# Replacements in a nanobody against a GIY-YIG domain protein

The target is a GIY-YIG domain-containing protein from Halanaerobium saccharolyticum.

Target sequence: MNTIKIGNKTFEEWQEQWIEIGEYKNIDFSKYNKNIGIYKIILDKKVVYIGRATEYDNGGFRKRLSDYTRKSESARSYNSGKKLKQNIKNADIEIIIVGNDLAAVEITKRLEHLMIAIHWPKWNRN

Starting nanobody, numbered sequentially along the chain: QVQLQESGGGSVQAGGSLKLSCAASGRSISNYALGWFRQAPGQDREFVATILWNGYTRYADSVKGRFTISRDNAKNTGYLQMNSLKPEDTAVYYCAAPGKSDDDDGPPQHYWGQGTQVTVSS

This is the structural model for those sequences.
Amino acid sequence: MNTIKIGNKTFEEWQEQWIEIGEYKNIDFSKYNKNIGIYKIILDKKVVYIGRATEYDNGGFRKRLSDYTRKSESARSYNSGKKLKQNIKNADIEIIIVGNDLAAVEITKRLEHLMIAIHWPKWNRN
Amino acid sequence: QVQLQESGGGSVQAGGSLKLSCAASGRSISNYALGWFRQAPGQDREFVATILWNGYTRYADSVKGRFTISRDNAKNTGYLQMNSLKPEDTAVYYCAAPGKSDDDDGPPQHYWGQGTQVTVSS
């Protein structure tokens, strides 16, 4: 089995980087305003969605994750986005922080692809 | 763009074996994960197994120890060996490949085969 590397870490090393940041409704997103990376949304002990935040200069994780509770229906209007808006308040959230700059964006996209291929979350499966 | 075609389904008695194939065309699968899913009548499509391009595998608990996913990159084909089959394994089996994440606002679109029927009689 060949080791998968993304940036300077192996798949196994990236799996160790997941941070439990708590139940969505209780999270202070202002802590993550410039951080980018991937997040997983967990309902009933199951990973239901994996997404990414890549706008390190426009709110990072804070903006991406807080958009799920905005009252404007134009944000996250695709089918899985609507399901997430309806369900996310009581979901557990985990993140991997990849960085806060342009170089981290490509690593984040590759990491998102890998983690979706591992978990096959139901709301990523169209 | 990749197209996936399943084959190898059929009817067997409980305890029997089948080997499913997933032939890919349009693109090499060397850099893609492959997944197998199944759908019984009246139920949602359920995860069965996945194999990454480095050989890492993961299985649903209900099939661990009985099913083996594999791939042959030279033939551009994935496989699902199913042993010790049970009536509960009766379903249409689908091969899948993850799509690339497009621009920013949606989940990736995955590629699916047409499915192959597996029927296990008691």

All structures and binding outcomes here are computed rather than measured.

## Step 1: Thr50Asn

In the binder's CDR2, Thr50 rests against target Trp120 and hydrogen-bonds to it. Binding-wise, the Thr50Asn variant is predicted to be impaired, so the starting design remains the incumbent.

Asn50 bonds to the backbone of target Ala117 but leaves Trp120, and neighbouring CDR2 contacts drop away. Threonine's compact, partly nonpolar shape probably suits the indole ring better than an amide does.

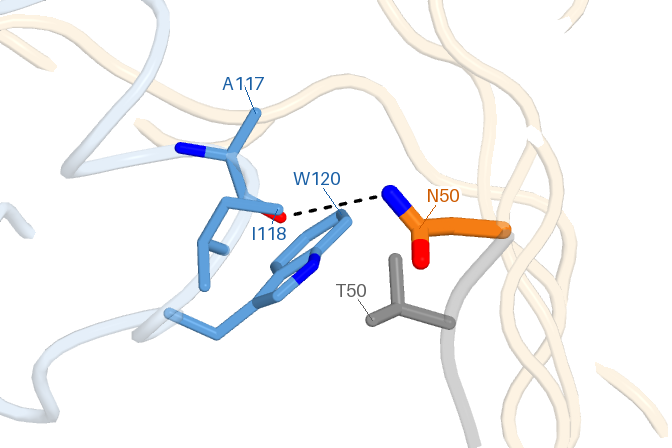
Thr50Asn, with the old side chain gray, the new one orange, and target Ala117, Ile118 and Trp120 blue. Here and below, any dashes link polar atoms that lie close in one sampled model; only those that persist from model to model count as bonds in the text.

## Step 2: Ala97Val

Ala97, in CDR3, only grazes target Trp120. Ala97Val on the target: a predicted improvement, and the variant becomes the incumbent.

Val97 makes the same marginal contact, while binder Asp105 loses its salt bridge to target Arg64. The contacts do not explain the gain.

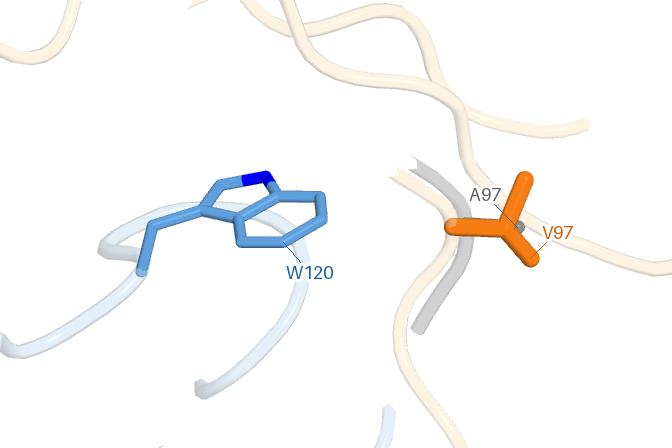
Ala97Val beside target Trp120.

## Step 3: Arg58His

Arg58 of CDR2 hydrogen-bonds to the backbone of target Ile118 and His119 and leans on Ile118. Predicted affinity after Arg58His stands far below that of the incumbent.

His58 still touches Ile118, but the backbone bonds vanish and the binder shifts. Histidine is probably too short to replace arginine as a donor to these carbonyls.

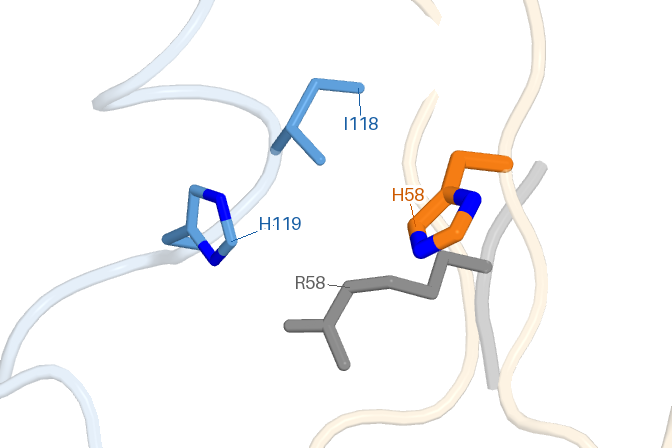
Arg58His with target Ile118 and His119.

## Step 4: Asn54Tyr, Asp105Tyr, Pro107His, His110Asn

Asn54 in CDR2 contacts target Asn2 and Ile4, bonding to the Asn2 backbone. In CDR3, Asp105 brushes target Tyr78, Pro107 lies against Tyr49 and Tyr78, and His110 meets Trp120, Asn124 and Arg125. Binding-wise, this variant is predicted to be severely impaired.

Tyr54 keeps only Ile4, Tyr105 has no lasting partner, and His107 and Asn110 make faint contacts. Lost packing at several sites is a plausible cause, though no single replacement can be blamed.

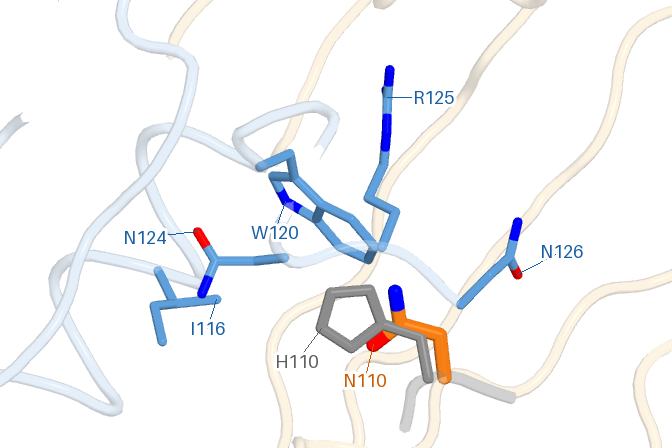
His110Asn among target Ile116, Trp120, Asn124, Arg125 and Asn126.

## Step 5: Gly55Leu

Gly55, in CDR2, just reaches target Met1. Gly55Leu on the target: a predicted impairment.

Leu55 engages Met1 no more firmly, so the contacts offer no explanation. The loop may need a backbone conformation that glycine adopts more easily.

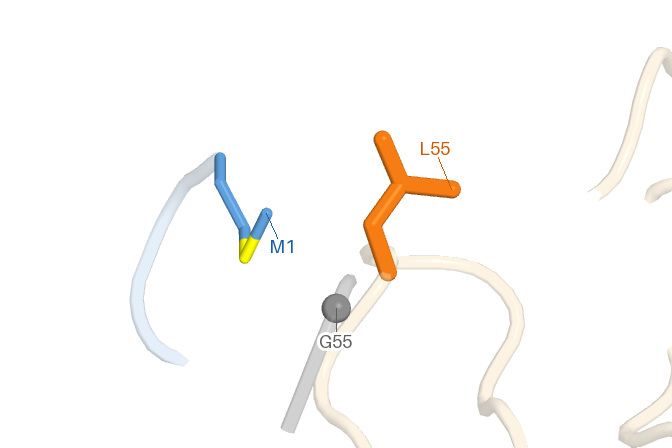
Gly55Leu near target Met1.

## Step 6: Leu52Val, Gly55Leu, Pro98Ala, Gln109Ser

In CDR2, Leu52 sits against target Ile4, Ala117 and Ile118, and Gly55 grazes Met1. In CDR3, Pro98 covers target His113, Ala117 and Trp120, and Gln109 skims Asn126. Computed affinity after these replacements falls far below the incumbent's.

Val52 moves to target Leu114, Leu55 brushes Asn2, and Ser109 holds nothing steadily. Ala98 keeps Trp120 and bonds through its backbone to His113, while binder Phe47 and Thr50 stop packing against Trp120. The smaller side chains may underfill the interface, but Gly55Leu is already unfavorable alone.

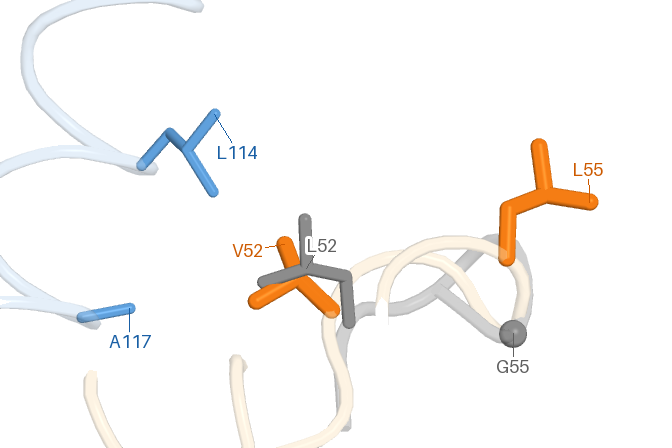
Leu52Val and Gly55Leu with target Leu114 and Ala117, the old binder overlaid on the new pose.

## Step 7: Pro98Val

Pro98, the CDR3 residue over target His113, Ala117 and Trp120, now changes alone. Binding-wise, the Pro98Val variant is predicted to be essentially unchanged, and the incumbent stays.

Val98 retains Ala117 and Trp120, and its backbone bonds to His113. Binder Trp53 and Pro108 gain packing as Leu52 and Arg58 lose theirs against target Ile118. These changes may cancel, and proline itself appears dispensable here.

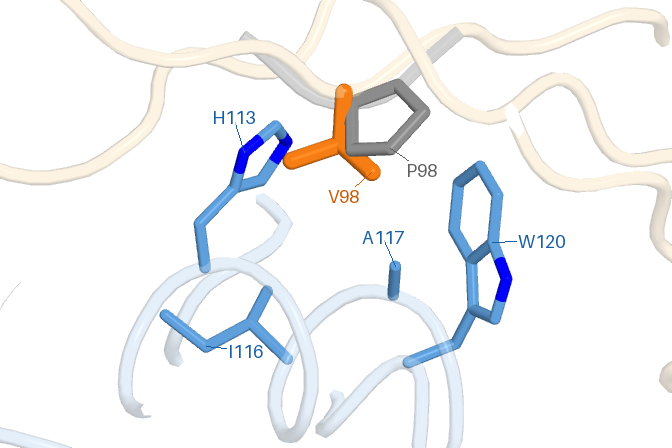
Pro98Val with target His113, Ile116, Ala117 and Trp120.

## Step 8: Asn54Ala

Asn54 of CDR2 touches target Asn2 and Ile4, with its side chain bonded to the Asn2 backbone. Asn54Ala on the target: an expected loss of affinity.

Ala54 still meets Ile4 and bonds to Asn2 through its own backbone. The missing amide probably helps secure the target's N-terminal segment.

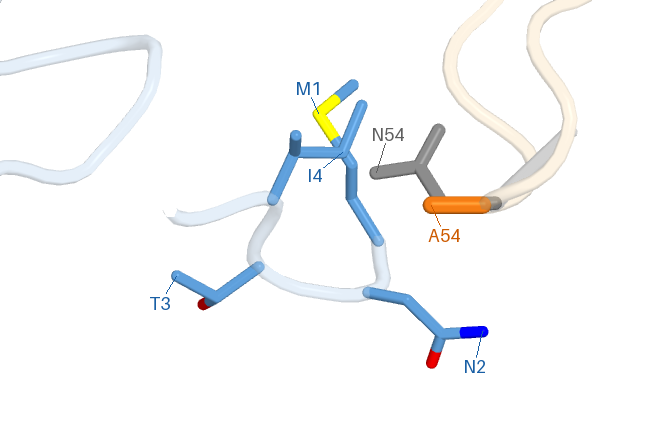
Asn54Ala alongside target Met1, Asn2, Thr3 and Ile4.

## Step 9: Thr50Gln, Val97Leu, Ser101Ala, Asp102Thr

Thr50 in CDR2 bonds to target Trp120 and the Ala117 backbone. In CDR3, Val97 grazes target Trp120, Ser101 bonds through its backbone to Arg52, and Asp102 brushes that arginine. Predicted affinity after these replacements stands far below the incumbent's.

The variant cannot be placed reliably on the target, so its contacts are unknown. A longer amide at position 50 might disturb the fit at Trp120, but that replacement is not isolated.

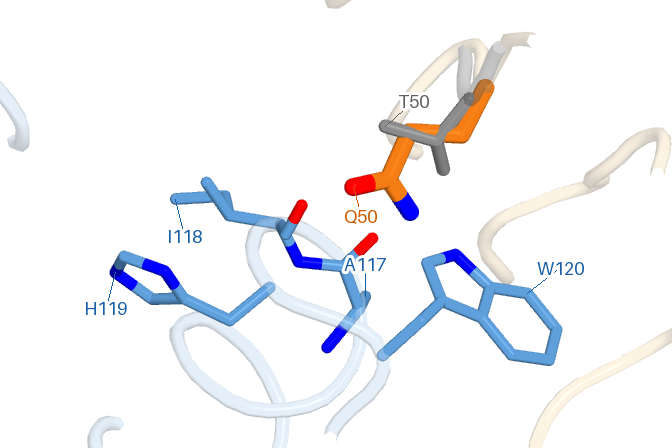
Thr50Gln overlaid on the earlier design's pose, with target Ala117, Ile118, His119 and Trp120.

## Step 10: Leu52Met

Leu52 of CDR2 occupies a nonpolar patch formed by target Ile4, Ala117 and Ile118. Binding-wise, the Leu52Met variant is computed to be greatly impaired.

Met52 keeps Ile4 and Ala117 but misses Ile118, and binder Phe47 comes off target Trp120. Hydrophobicity alone seems insufficient: leucine's branched end probably fills the patch better than a flexible, unbranched chain.

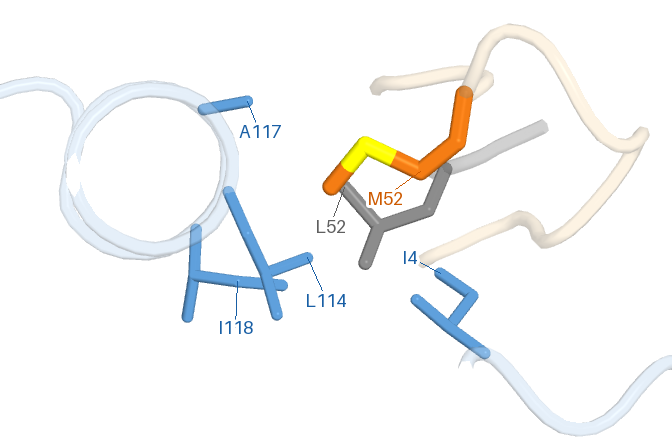
Leu52Met among target Ile4, Leu114, Ala117 and Ile118.

## Step 11: Asn54Asp, Ser101Phe, Asp102Ala, Pro107Ile

Asn54 in CDR2 holds target Asn2 and Ile4. In CDR3, Ser101 bonds to target Arg52, Asp102 skims it, and Pro107 rests on Tyr49 and Tyr78. This combination on the target: a predicted impairment.

The binder repositions, with Asp54 forming a salt bridge to target Arg110, Phe101 meeting Tyr49 and Ser80, and Ala102 reaching Tyr78. Ile107 has no stable partner. Binder Phe47 and Thr50 lose interactions with target Trp120, which the new contacts apparently cannot offset.

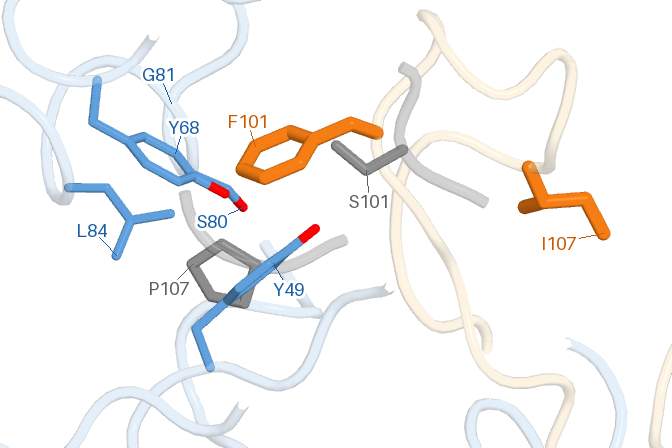
Ser101Phe and Pro107Ile near target Tyr49, Tyr68 and Ser80, the old binder overlaid on the new pose.

## Step 12: Thr50Ser, Gly55Ala, Tyr56Arg, Asp104Glu

In CDR2, Thr50 bonds to target Ala117 and Trp120, Gly55 grazes Met1, and Tyr56 lies against Met1, Phe11 and Ile118. Asp104 in CDR3 pairs with target Arg52 and Arg64 and bonds to Thr54. Modelled affinity after these replacements stands below the incumbent's.

Ser50 touches Trp120 without hydrogen bonding, Ala55 sits free, and Arg56 trades Ile118 for a salt bridge to target Glu12. Glu104 loses its salt bridges and approaches target Glu55. Lost bonds and charge repulsion could both contribute.

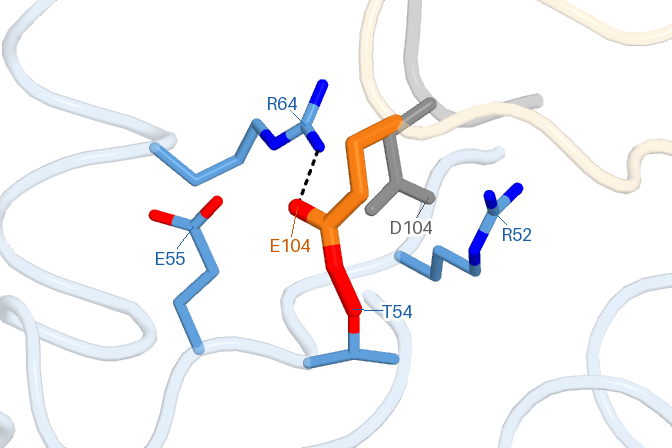
Asp104Glu with target Arg52, Thr54, Glu55 and Arg64.

## Step 13: Ser101Asp

Ser101 of CDR3 uses its backbone to bond to target Arg52. Binding-wise, the Ser101Asp variant is predicted to be strongly impaired.

Asp101 finds no lasting contact. Binder Asp104 loses its backbone bond to target Arg64, and Pro107 leaves target Tyr49. Another carboxylate beside the run from Asp102 to Asp105 may distort the loop through repulsion.

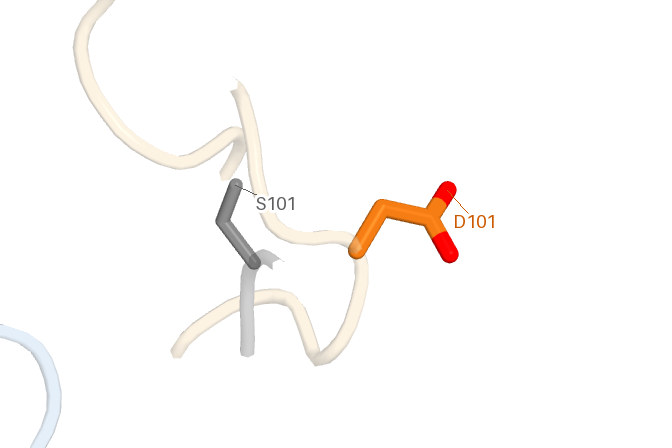
Ser101Asp, the old binder overlaid on the new pose, with no target residue near enough to draw.

## Step 14: Arg58Tyr

Arg58 ties CDR2 to the backbone of target Ile118 and His119. Arg58Tyr on the target: a large predicted impairment.

Tyr58 lies against target Phe11 and Ile118, but the backbone bonds disappear and the binder moves. As with histidine, ring packing seems a poor substitute for arginine's long, flexible hydrogen-bond donor.

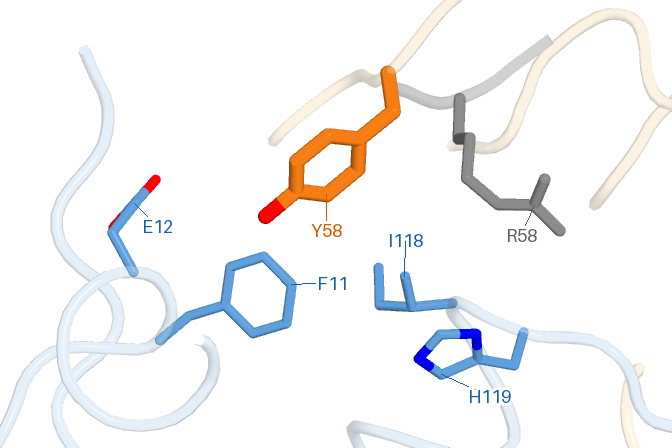
Arg58Tyr with target Phe11, Glu12, Ile118 and His119.

## Step 15: Tyr56Phe, Ala96Ser, Asp104Leu, Gly106Glu

Tyr56 in CDR2 covers target Met1, Phe11 and Ile118. In CDR3, Ala96 touches target Trp120, Asp104 engages Arg52, Thr54 and Arg64, and Gly106 skims Tyr78. Expected affinity after these replacements lies below the incumbent's.

Phe56 retains only Met1, Ser96 stays on Trp120, and Glu106 finds no steady partner. Leu104 keeps just a backbone bond to Arg64, although binder Asp105 now pairs with that arginine. Reduced CDR2 packing and the missing charge at 104 are both possible causes.

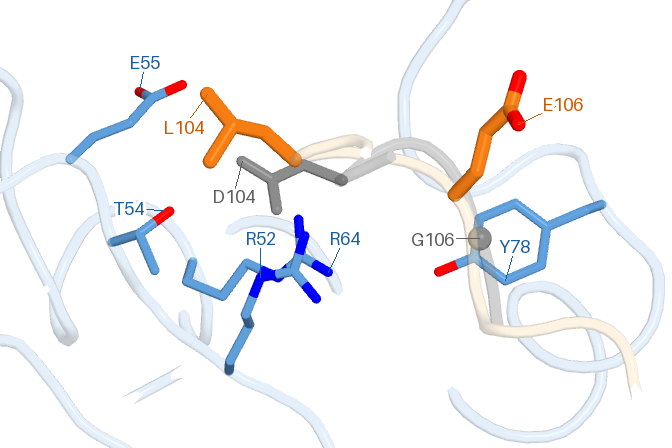
Asp104Leu and Gly106Glu with target Arg52, Thr54, Glu55, Arg64 and Tyr78.

## Step 16: Pro107Leu

Pro107 of CDR3 nestles against target Tyr49 and Tyr78. Binding-wise, the Pro107Leu variant is modelled as heavily impaired.

Leu107 merely brushes Tyr49, while binder Asp104 loses its salt bridge to target Arg52 and His110 leaves target Arg125. Proline's rigid ring probably positions the surrounding loop as well as packing against the tyrosines.

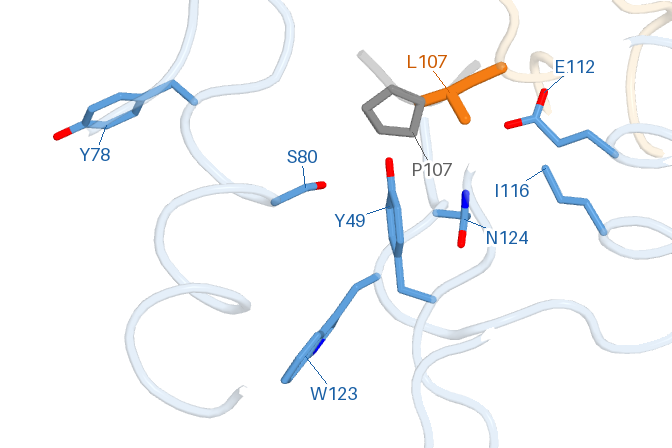
Pro107Leu among target residues including Tyr49, Tyr78 and Ile116.

## Step 17: Asn31Lys, Val97Ala, Pro98Leu, His110Phe

Asn31 in CDR1 has no stable target contact. In CDR3, Val97 grazes target Trp120, Pro98 meets His113, Ala117 and Trp120, and His110 contacts Trp120, Asn124 and Arg125. Predicted affinity after these replacements stands above the incumbent's. All are carried forward, returning position 97 to alanine.

Leu98 and Phe110 keep their predecessors' packing partners and both add target Ile116, though the histidine's bond to the Asn124 backbone is lost. Lys31 skims target His113, Ala97 remains marginal, and binder Asp105 pairs with target Lys109. Fuller nonpolar coverage around Ile116 is a likely reason, but individual contributions are unresolved.

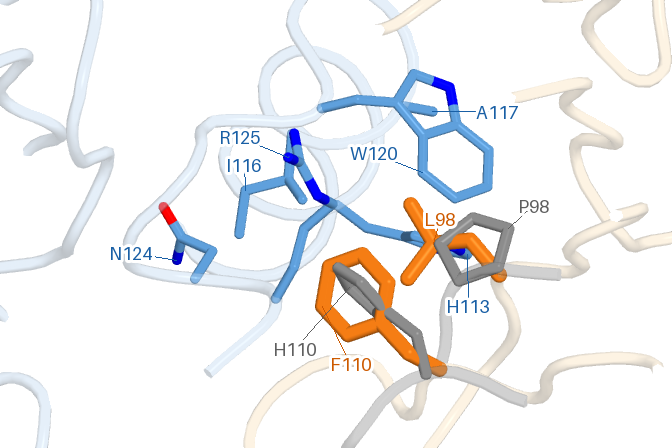
His110Phe and Pro98Leu with target His113, Ile116, Ala117, Trp120, Asn124 and Arg125.

## Step 18: Pro108Ser

Pro108, in CDR3, rests against target His113 and Ile116. Computed affinity after Pro108Ser stands above the incumbent's, and the replacement is kept.

Ser108 hydrogen-bonds to His113, which binder Lys100 now also touches. With Leu98 and Phe110 already covering Ile116, a polar partner for the histidine may be worth more than proline's packing. The gain comes despite binder Lys100 nearing target Arg110 and binder Asp104 nearing target Glu106, both like-charge pairings.

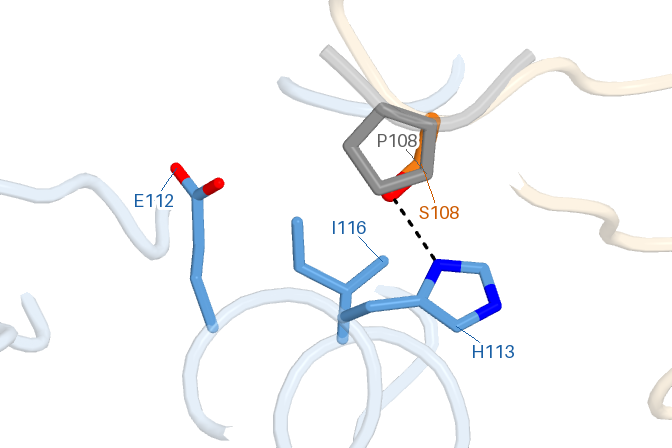
Pro108Ser with target Glu112, His113 and Ile116.

## The resulting design

The best design is that of step 18, carrying Asn31Lys, Pro98Leu, Pro108Ser and His110Phe. Its predicted binding is far better than the starting nanobody's, and its interface is modelled with confidence.

Final sequence: QVQLQESGGGSVQAGGSLKLSCAASGRSISKYALGWFRQAPGQDREFVATILWNGYTRYADSVKGRFTISRDNAKNTGYLQMNSLKPEDTAVYYCAALGKSDDDDGPSQFYWGQGTQVTVSS

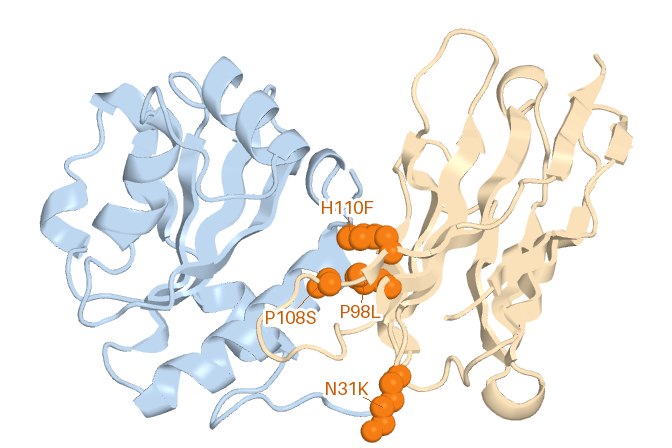
The final complex, with the target pale blue, the binder pale orange and side chains that differ from the start as orange spheres.

## What this target wants from a binder

The predictions favor nonpolar coverage of target His113, Ile116, Ala117 and Ile118 on the helix, and of adjacent Trp120. Binder Leu52, Trp53, Leu98 and Phe110 supply much of it, with Phe37 and Ala96 also meeting Trp120. Aromatic Tyr56 extends the coverage to target Met1 and Phe11.

Around this core they favor polar groups of matching reach: Thr50 for target Trp120, Asn54 for the Asn2 backbone, Arg58 for the Ile118 and His119 backbone, and Ser108 for His113. Binder Asp104 and Asp105 meet basic target residues, ending up at Lys109.

They disfavor rings at binder position 58, methionine at 52, asparagine at 50, alanine at 54, an extra acid at 101, and leucine in place of Gly55 or Pro107, which may shape their loops. New contacts elsewhere do not appear to compensate for loosening CDR2's hold on target Ile118 to Trp120.